The target is an IclR-ED domain-containing protein from Rhodobacterales.

Target sequence: MQSTLGKRNPLHSTSLGKALLAFRDDDEIRERLSKMEMKKLAPRTITDPDELFAQLMQARAQGYAEEIEESEAGLRCMAVPVLDHAGKSVAAISIAFPLIRFDETRKPEYVRLLTAAGRAASTALGYG

Starting nanobody, numbered sequentially along the chain: QVQLQESGGGLVQAGGSLRLSCAASGSTDDIGWTGWYRQAPGKEREFVAGINWTGFKDYADSVKGRFTISRDNAKNTVYLQMNSLKPEDTAVYYCAVILTDGAGEPPRSPSAYSYWGQGTQVTVSS

All structures, and every gain, loss or tie in binding, are computed rather than measured.

## Mutant 1: CDR2 and CDR3

The nanobody receives tyrosine in place of Phe56, valine in place of Thr100, serine in place of Asp101 and leucine in place of Ala103. On the target, Phe56 rests against Arg60 and Ala61, Thr100 against Thr115, and Asp101 against Pro108 and Arg112, while Ala103 grazes Gln62.

Predicted affinity increases, and this mutant becomes the parent sequence. Tyr56 keeps the old contacts, Ser101 retains only the target's Pro108, Val100 adds its Arg112, and Leu103 reaches its Tyr64. Added nonpolar contact may explain the gain, though no single mutation can be credited.

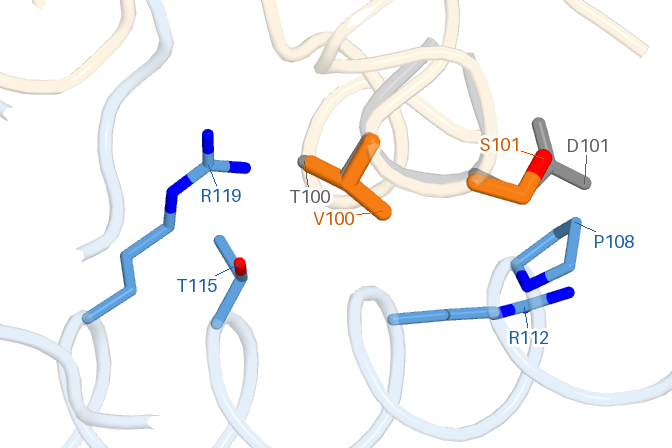
Valine in place of Thr100 and serine in place of Asp101 near target Pro108, Arg112 and Thr115, with old side chains gray, new ones orange and target residues blue. Throughout, dashed lines are the polar contacts of just the one model drawn; the text counts only contacts that most of the models share.

## Mutant 2: positions 102 and 107

CDR3 takes arginine in place of Gly102 and tyrosine in place of Pro107. Neither original residue makes lasting contact with the target.

The mutant scores above the parent sequence and replaces it. Arg102 also stays clear, and Tyr107 only brushes the target's Ala61, so the contacts do not explain the improvement.

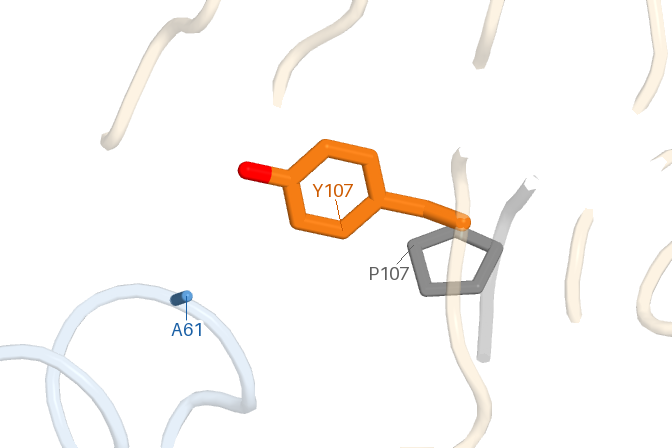
Tyrosine in place of Pro107, beside target Ala61.

## Mutant 3: positions 53 and 103

This mutant has threonine in place of Trp53 and methionine in place of Leu103. Trp53, in CDR2, lies against the target's Val80, Pro81, Thr115, Gly118 and Arg119. It hydrogen-bonds to the backbone of target Gly63 and, through its own backbone, to Tyr127. Leu103 touches the target's Tyr64 and forms a backbone hydrogen bond with it.

Predicted binding is far weaker, and both mutations are dropped. No reliable bound arrangement emerges. Threonine is probably too small to fill the indole's space between the target's strand and helix, although methionine may contribute.

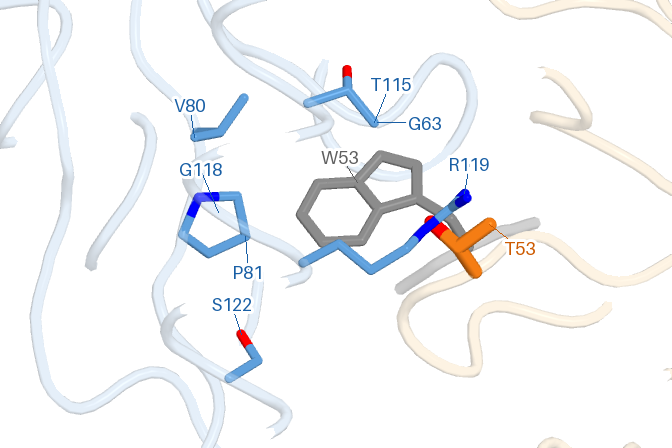
Threonine in place of Trp53, overlaid on the parent's pose among target Gly63, Val80, Pro81, Thr115 and Arg119.

## Mutant 4: positions 53 and 107

Next comes histidine in place of Trp53, with arginine in place of Tyr107. The tryptophan spans the target's surface from Val80 to Arg119, whereas the tyrosine just reaches its Ala61.

The mutant falls far behind in the prediction and is discarded, again without a trustworthy pose. Histidine is aromatic, but smaller and more polar than tryptophan. Together with mutant 3, this suggests a need for a large nonpolar ring, though neither isolates position 53.

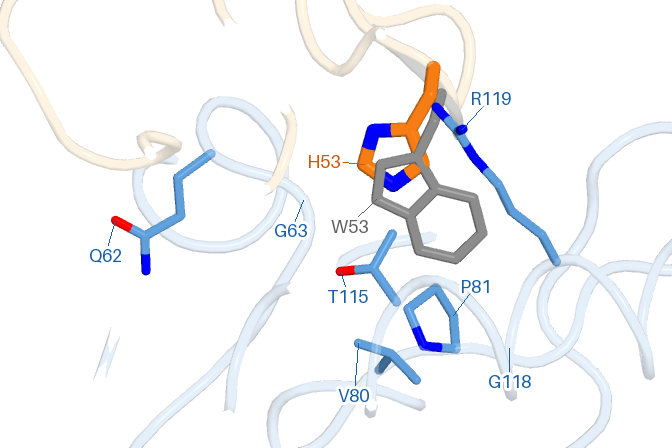
Histidine in place of Trp53, with target Gly63, Val80, Pro81, Thr115 and Arg119.

## Mutant 5: all three CDRs

The mutations are arginine in place of Gly32, arginine in place of Asn52, tryptophan in place of Tyr56 and histidine in place of Tyr107. Gly32 skims the target's Arg119. Asn52 hydrogen-bonds to the backbone of target Arg60 and Ala61, Tyr56 leans on the same pair, and Tyr107 grazes Ala61.

The mutant scores far below the parent sequence, which stands. Its placement on the target is too uncertain to interpret. Crowding and added positive charge near target arginines are plausible causes.

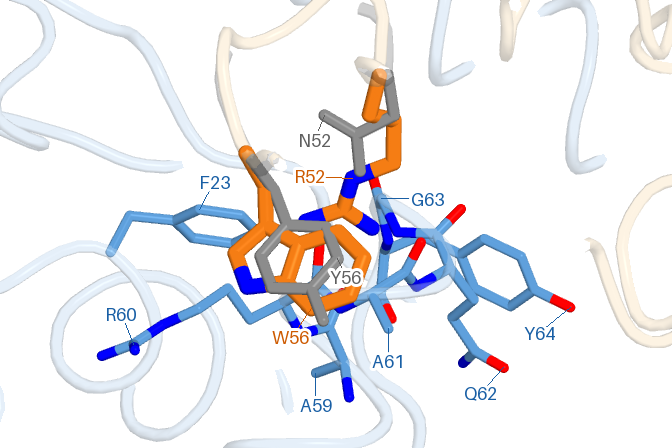
Arginine in place of Asn52 and tryptophan in place of Tyr56, overlaid on the parent's pose near target Arg60 and Ala61.

## Mutant 6: positions 30 and 103

Glycine in place of Asp30 accompanies tryptophan in place of Leu103. Asp30, in CDR1, forms a salt bridge with the target's Arg112, and Leu103 sits against its Tyr64.

Predicted affinity decreases sharply, and neither mutation is kept. Gly30 loses touch with the target. Trp103 contacts target Gln62 and Tyr64 but lacks the backbone hydrogen bond to the latter. A looser CDR1, an oversized ring at 103, or both may be responsible.

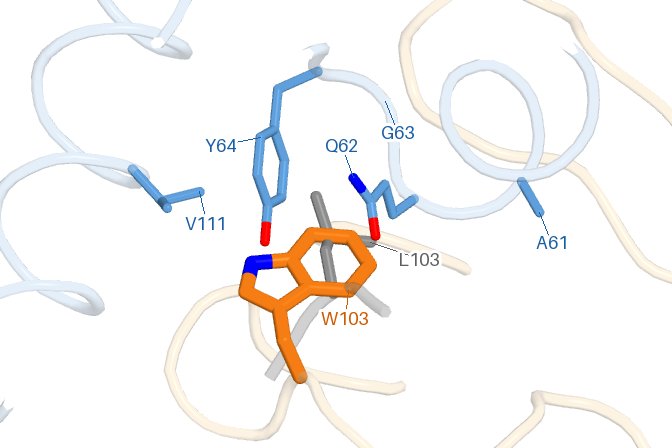
Tryptophan in place of Leu103 near target Gln62 and Tyr64, with the parent overlaid on the new pose.

## Mutant 7: positions 30 and 31

CDR1 receives glutamine in place of Asp30 and tryptophan in place of Ile31. Asp30 pairs with the target's Arg112, while the backbone of Ile31 hydrogen-bonds to its Arg119.

Predicted binding is essentially unchanged, so the parent sequence stays. Trp31 preserves the backbone bond, but Gln30 only brushes the target's Arg112. Nanobody Trp53 and Gly55 lose their bonds to target Tyr127, while Trp33 and Leu103 gain contact with target Ala61 and Val111, respectively. Gains may offset losses, and the salt bridge appears dispensable here.

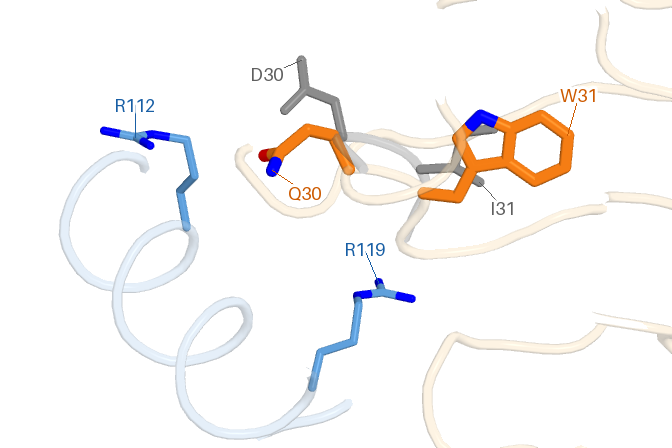
Glutamine in place of Asp30 and tryptophan in place of Ile31, with target Arg112 and Arg119.

## Mutant 8: positions 28 and 54

This mutant carries proline in place of Thr28 and methionine in place of Thr54. Thr28 lightly touches the target's Arg119. Thr54 meets its Phe23 and makes a backbone hydrogen bond to its Tyr127.

It comes out behind in the prediction and is set aside. Pro28 remains peripheral. Met54 adds target Gly63, Pro81 and Leu83, but neighboring Trp53 loses its hold on Gly63 and Pro81. Methionine may compete for that space without making up for what it displaces.

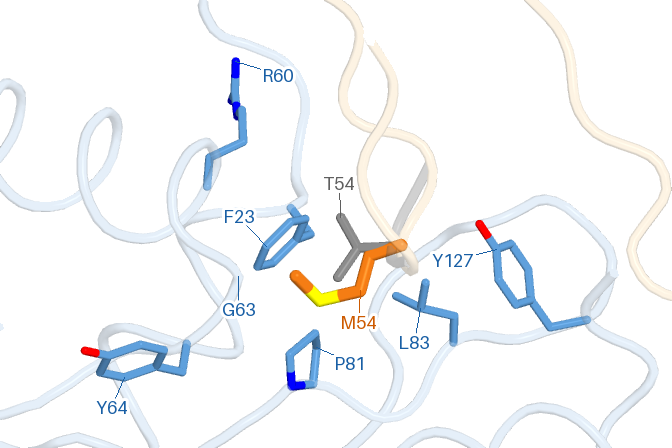
Methionine in place of Thr54, among target Phe23, Gly63, Pro81, Leu83 and Tyr127.

## Mutant 9: CDR2 and CDR3

The nanobody takes alanine in place of Asn52, threonine in place of Gly55, tryptophan in place of Ser101 and serine in place of Gly104. On the target, Asn52 bonds to the backbone of Arg60 and Ala61, Gly55 bonds to Tyr127, Ser101 touches Pro108, and Gly104 skirts Gln62 and Tyr64.

Predicted binding is much weaker, and the parent sequence is retained. Ala52 disengages, Thr55 trades its hydrogen bond for contact with target Gly87 and Tyr127, and Ser104 stays marginal. Trp101 spreads over target Pro108, Val111 and Arg112, but Leu103 leaves target Tyr64. The lost hydrogen bonds may outweigh the added surface.

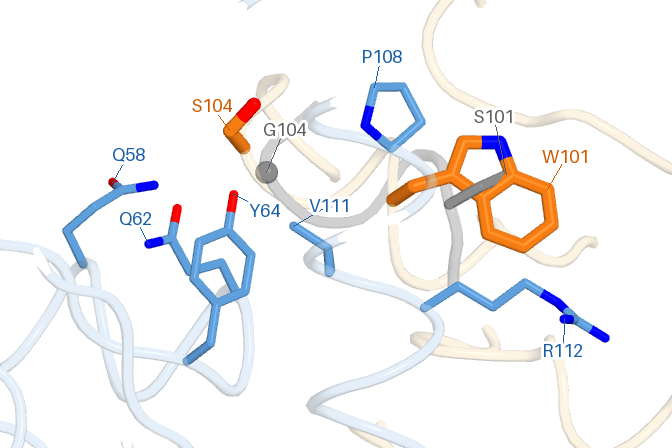
Tryptophan in place of Ser101 and serine in place of Gly104, near target Gln62, Pro108, Val111 and Arg112.

## Mutant 10: positions 33 and 106

Here the mutations are isoleucine in place of Trp33 and serine in place of Pro106. Trp33 only grazes the target's Ala61, and Pro106 has no persistent partner.

The mutant comes out ahead in the prediction and becomes the parent sequence. Neither new residue engages the target. However, Tyr107 now rests on target Ala61 and hydrogen-bonds to its backbone, while Leu103 gains target Val111 and gives up its bond to Tyr64. Removing a bulky ring and a rigid proline may let CDR3 settle more favorably.

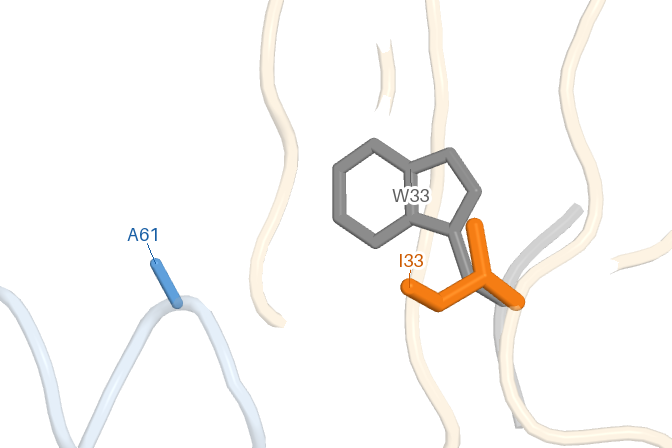
Isoleucine in place of Trp33, with target Ala61.

## Mutant 11: positions 28 and 56

Serine in place of Thr28 is paired with glutamate in place of Tyr56. Thr28 brushes the target's Arg119, and Tyr56 covers its Arg60 and Ala61.

The mutant scores far below the parent sequence and is dropped. Ser28 behaves like threonine. Glu56 touches target Arg60 without forming a salt bridge and loses Ala61, while Trp53 loses its bond to target Tyr127. This helical patch seems to suit a flat ring better than an opposite charge.

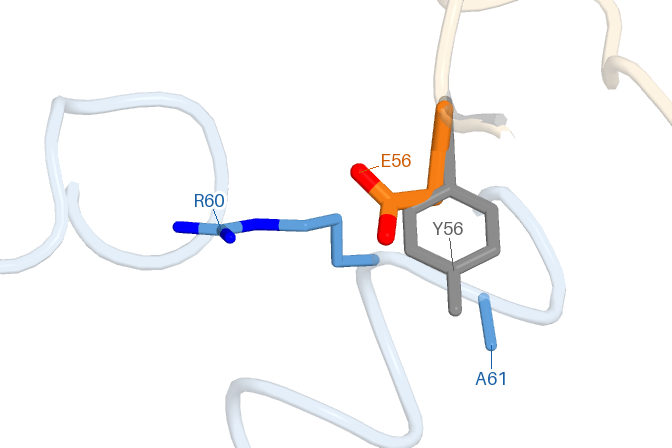
Glutamate in place of Tyr56, beside target Arg60 and Ala61.

## Mutant 12: positions 54 and 107

The nanobody gains tryptophan in place of Thr54 and leucine in place of Tyr107. Thr54 contacts the target's Phe23 and Tyr127, and Tyr107 engages its Ala61.

The two sequences score about level, and the parent sequence stays. Leu107 scarcely reaches the target's Ala61. Trp54 takes over target Val80, Pro81 and the hydrogen bond to Gly63 from Trp53, which shifts toward target Ser122 and Tyr127. One indole apparently substitutes for the other, supplying a hydrogen-bond donor that methionine lacks.

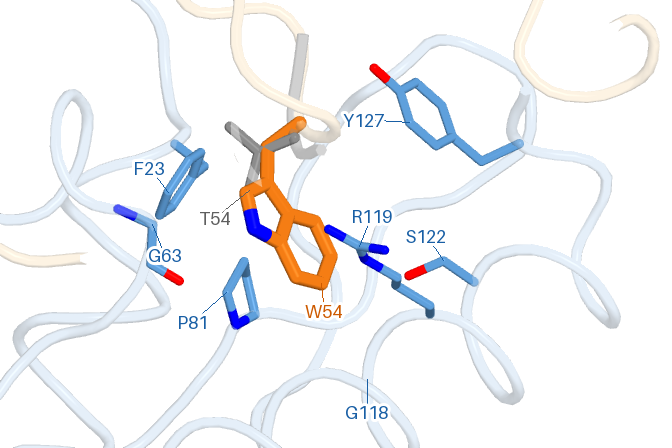
Tryptophan in place of Thr54, among target Phe23, Gly63, Pro81, Arg119 and Tyr127.

## Mutant 13: positions 54 and 56

CDR2 receives serine in place of Thr54 and tryptophan in place of Tyr56. Thr54 lies by the target's Phe23 and Tyr127, and Tyr56 by its Arg60 and Ala61.

Predicted affinity decreases greatly, so neither is carried forward. Both new residues keep the old contacts, yet Trp53 moves off target Gly63, Val80 and Pro81. The shift resembles that in mutant 12, but nothing takes over those contacts, which probably explains the difference.

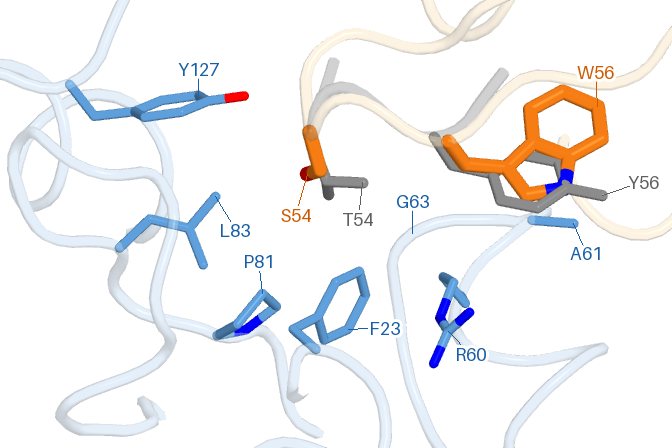
Serine in place of Thr54 and tryptophan in place of Tyr56, with target Phe23, Arg60, Ala61 and Tyr127.

## Mutant 14: positions 56 and 101

This mutant has serine in place of Tyr56 and aspartate in place of Ser101. Tyr56 lies across the target's Arg60 and Ala61, while Ser101 now only skims its Pro108 and Arg112.

Predicted binding is weaker, and the parent sequence remains. Ser56 touches target Arg60 and hydrogen-bonds to its backbone but abandons Ala61. Asp101 meets target Pro108 without pairing with Arg112. The new bond seemingly cannot replace the ring's coverage, though aspartate may share the cost.

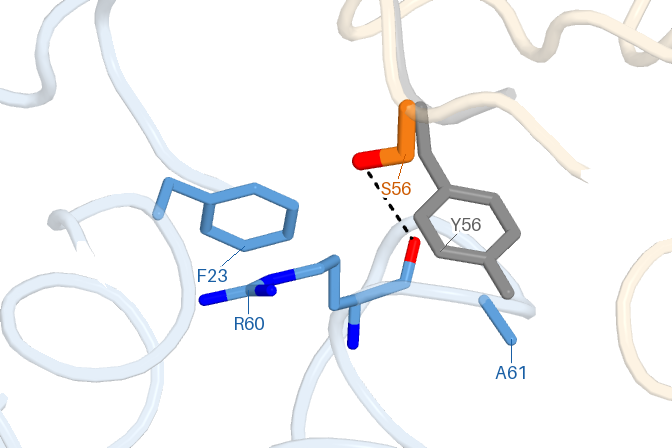
Serine in place of Tyr56, near target Phe23, Arg60 and Ala61.

## Mutant 15: positions 101 and 104

CDR3 takes histidine in place of Ser101 and asparagine in place of Gly104. Ser101 lightly touches the target's Pro108 and Arg112, and Gly104 its Gln62 and Tyr64.

The mutant scores below the parent sequence and is discarded. His101 rests on target Pro108, and Asn104 stays at the margin. The contacts offer no clear explanation, although the loop may need glycine's flexibility.

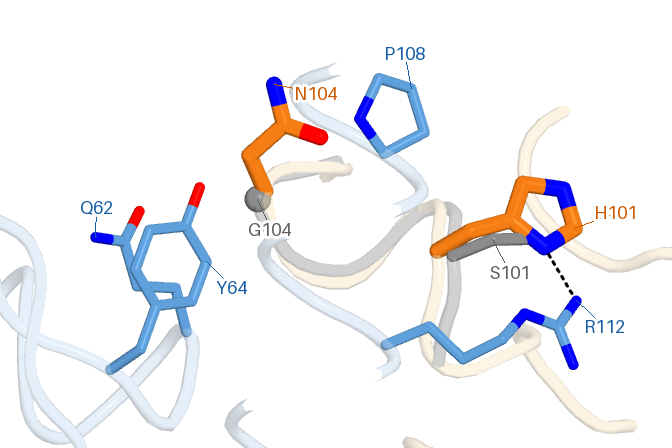
Histidine in place of Ser101 and asparagine in place of Gly104, with target Gln62, Tyr64, Pro108 and Arg112.

## Mutant 16: positions 56 and 107

Glutamine in place of Tyr56 comes with asparagine in place of Tyr107. Both tyrosines contact the target's Ala61, and Tyr56 also covers its Arg60.

Predicted affinity decreases, and both tyrosines are retained. Gln56 keeps only target Arg60, while Asn107 loses the hydrogen bond to Ala61 and hardly touches it. As with glutamate and serine at 56, reduced coverage of this helix is a likely cost.

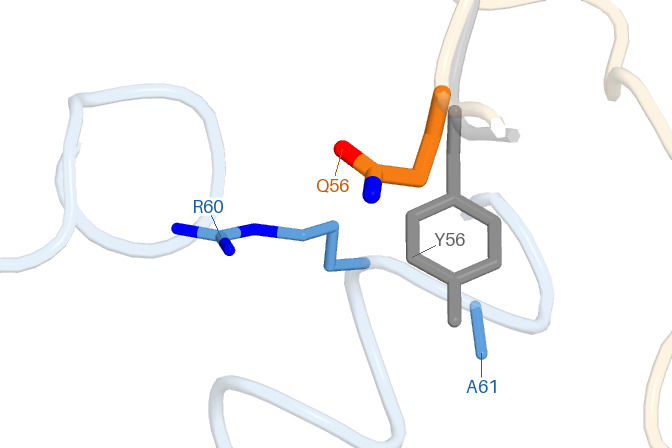
Glutamine in place of Tyr56, beside target Arg60 and Ala61.

## Mutant 17: positions 52 and 100

The mutations are leucine in place of Asn52 and glycine in place of Val100. Asn52 hydrogen-bonds to the backbone of the target's Arg60 and Ala61, and Val100 sits against its Arg112 and Thr115.

The mutant comes out far behind in the prediction and is not kept. Leu52 touches target Gln62 but has no amide for hydrogen bonding, and Gly100 makes only faint contact. Trp53 and Tyr107 also lose their bonds to target Gly63 and Ala61, respectively. Asn52 may organize this region, although losing valine could also matter.

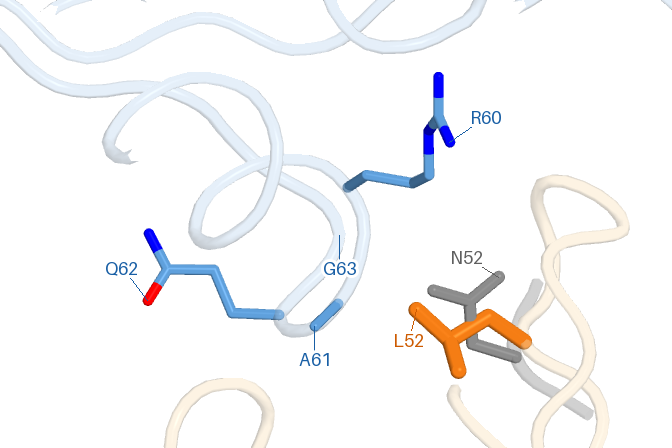
Leucine in place of Asn52, with target Arg60, Ala61, Gln62 and Gly63.

## What the predictions favor

The best design is mutant 10, which includes the mutations of mutants 1 and 2. It scores far above the starting nanobody, with a confidently predicted interface.

Final sequence: QVQLQESGGGLVQAGGSLRLSCAASGSTDDIGITGWYRQAPGKEREFVAGINWTGYKDYADSVKGRFTISRDNAKNTVYLQMNSLKPEDTAVYYCAVILVSRLGESYRSPSAYSYWGQGTQVTVSS

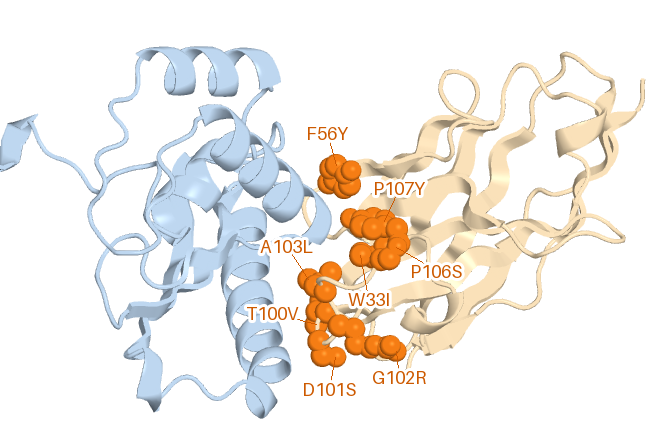
The final complex, with the target pale blue, the nanobody pale orange and side chains that differ from the start as orange spheres.

The predictions favor an interface centered on CDR2. Trp53 supplies a large ring against the target's Val80, Pro81, Thr115, Gly118 and Arg119, along with a hydrogen bond to Gly63. Asn52 offers a compact amide to the backbone of target Arg60 and Ala61, and Tyr56 covers that pair with an aromatic ring. The backbone of nanobody residues 53 to 55 and framework Arg71 hydrogen-bond to target Tyr127.

Around this center, CDR1 bonds to the target's Arg119 through its backbone and to Arg112 through Asp30. CDR3 does well with medium-sized nonpolar side chains: Val100 against target Arg112 and Thr115, and Leu103 against target Tyr64 and Val111. Tyr107 adds contact with target Ala61.

Because mutations were always combined, preferences at single positions remain inferences. The predictions argue against shrinking Trp53, replacing Asn52, putting tryptophan or a nonaromatic polar residue at 56, and enlarging Ser101 or Gly104. Above all, they disfavor changes that pull Trp53 from its site and leave nothing equivalent in its place.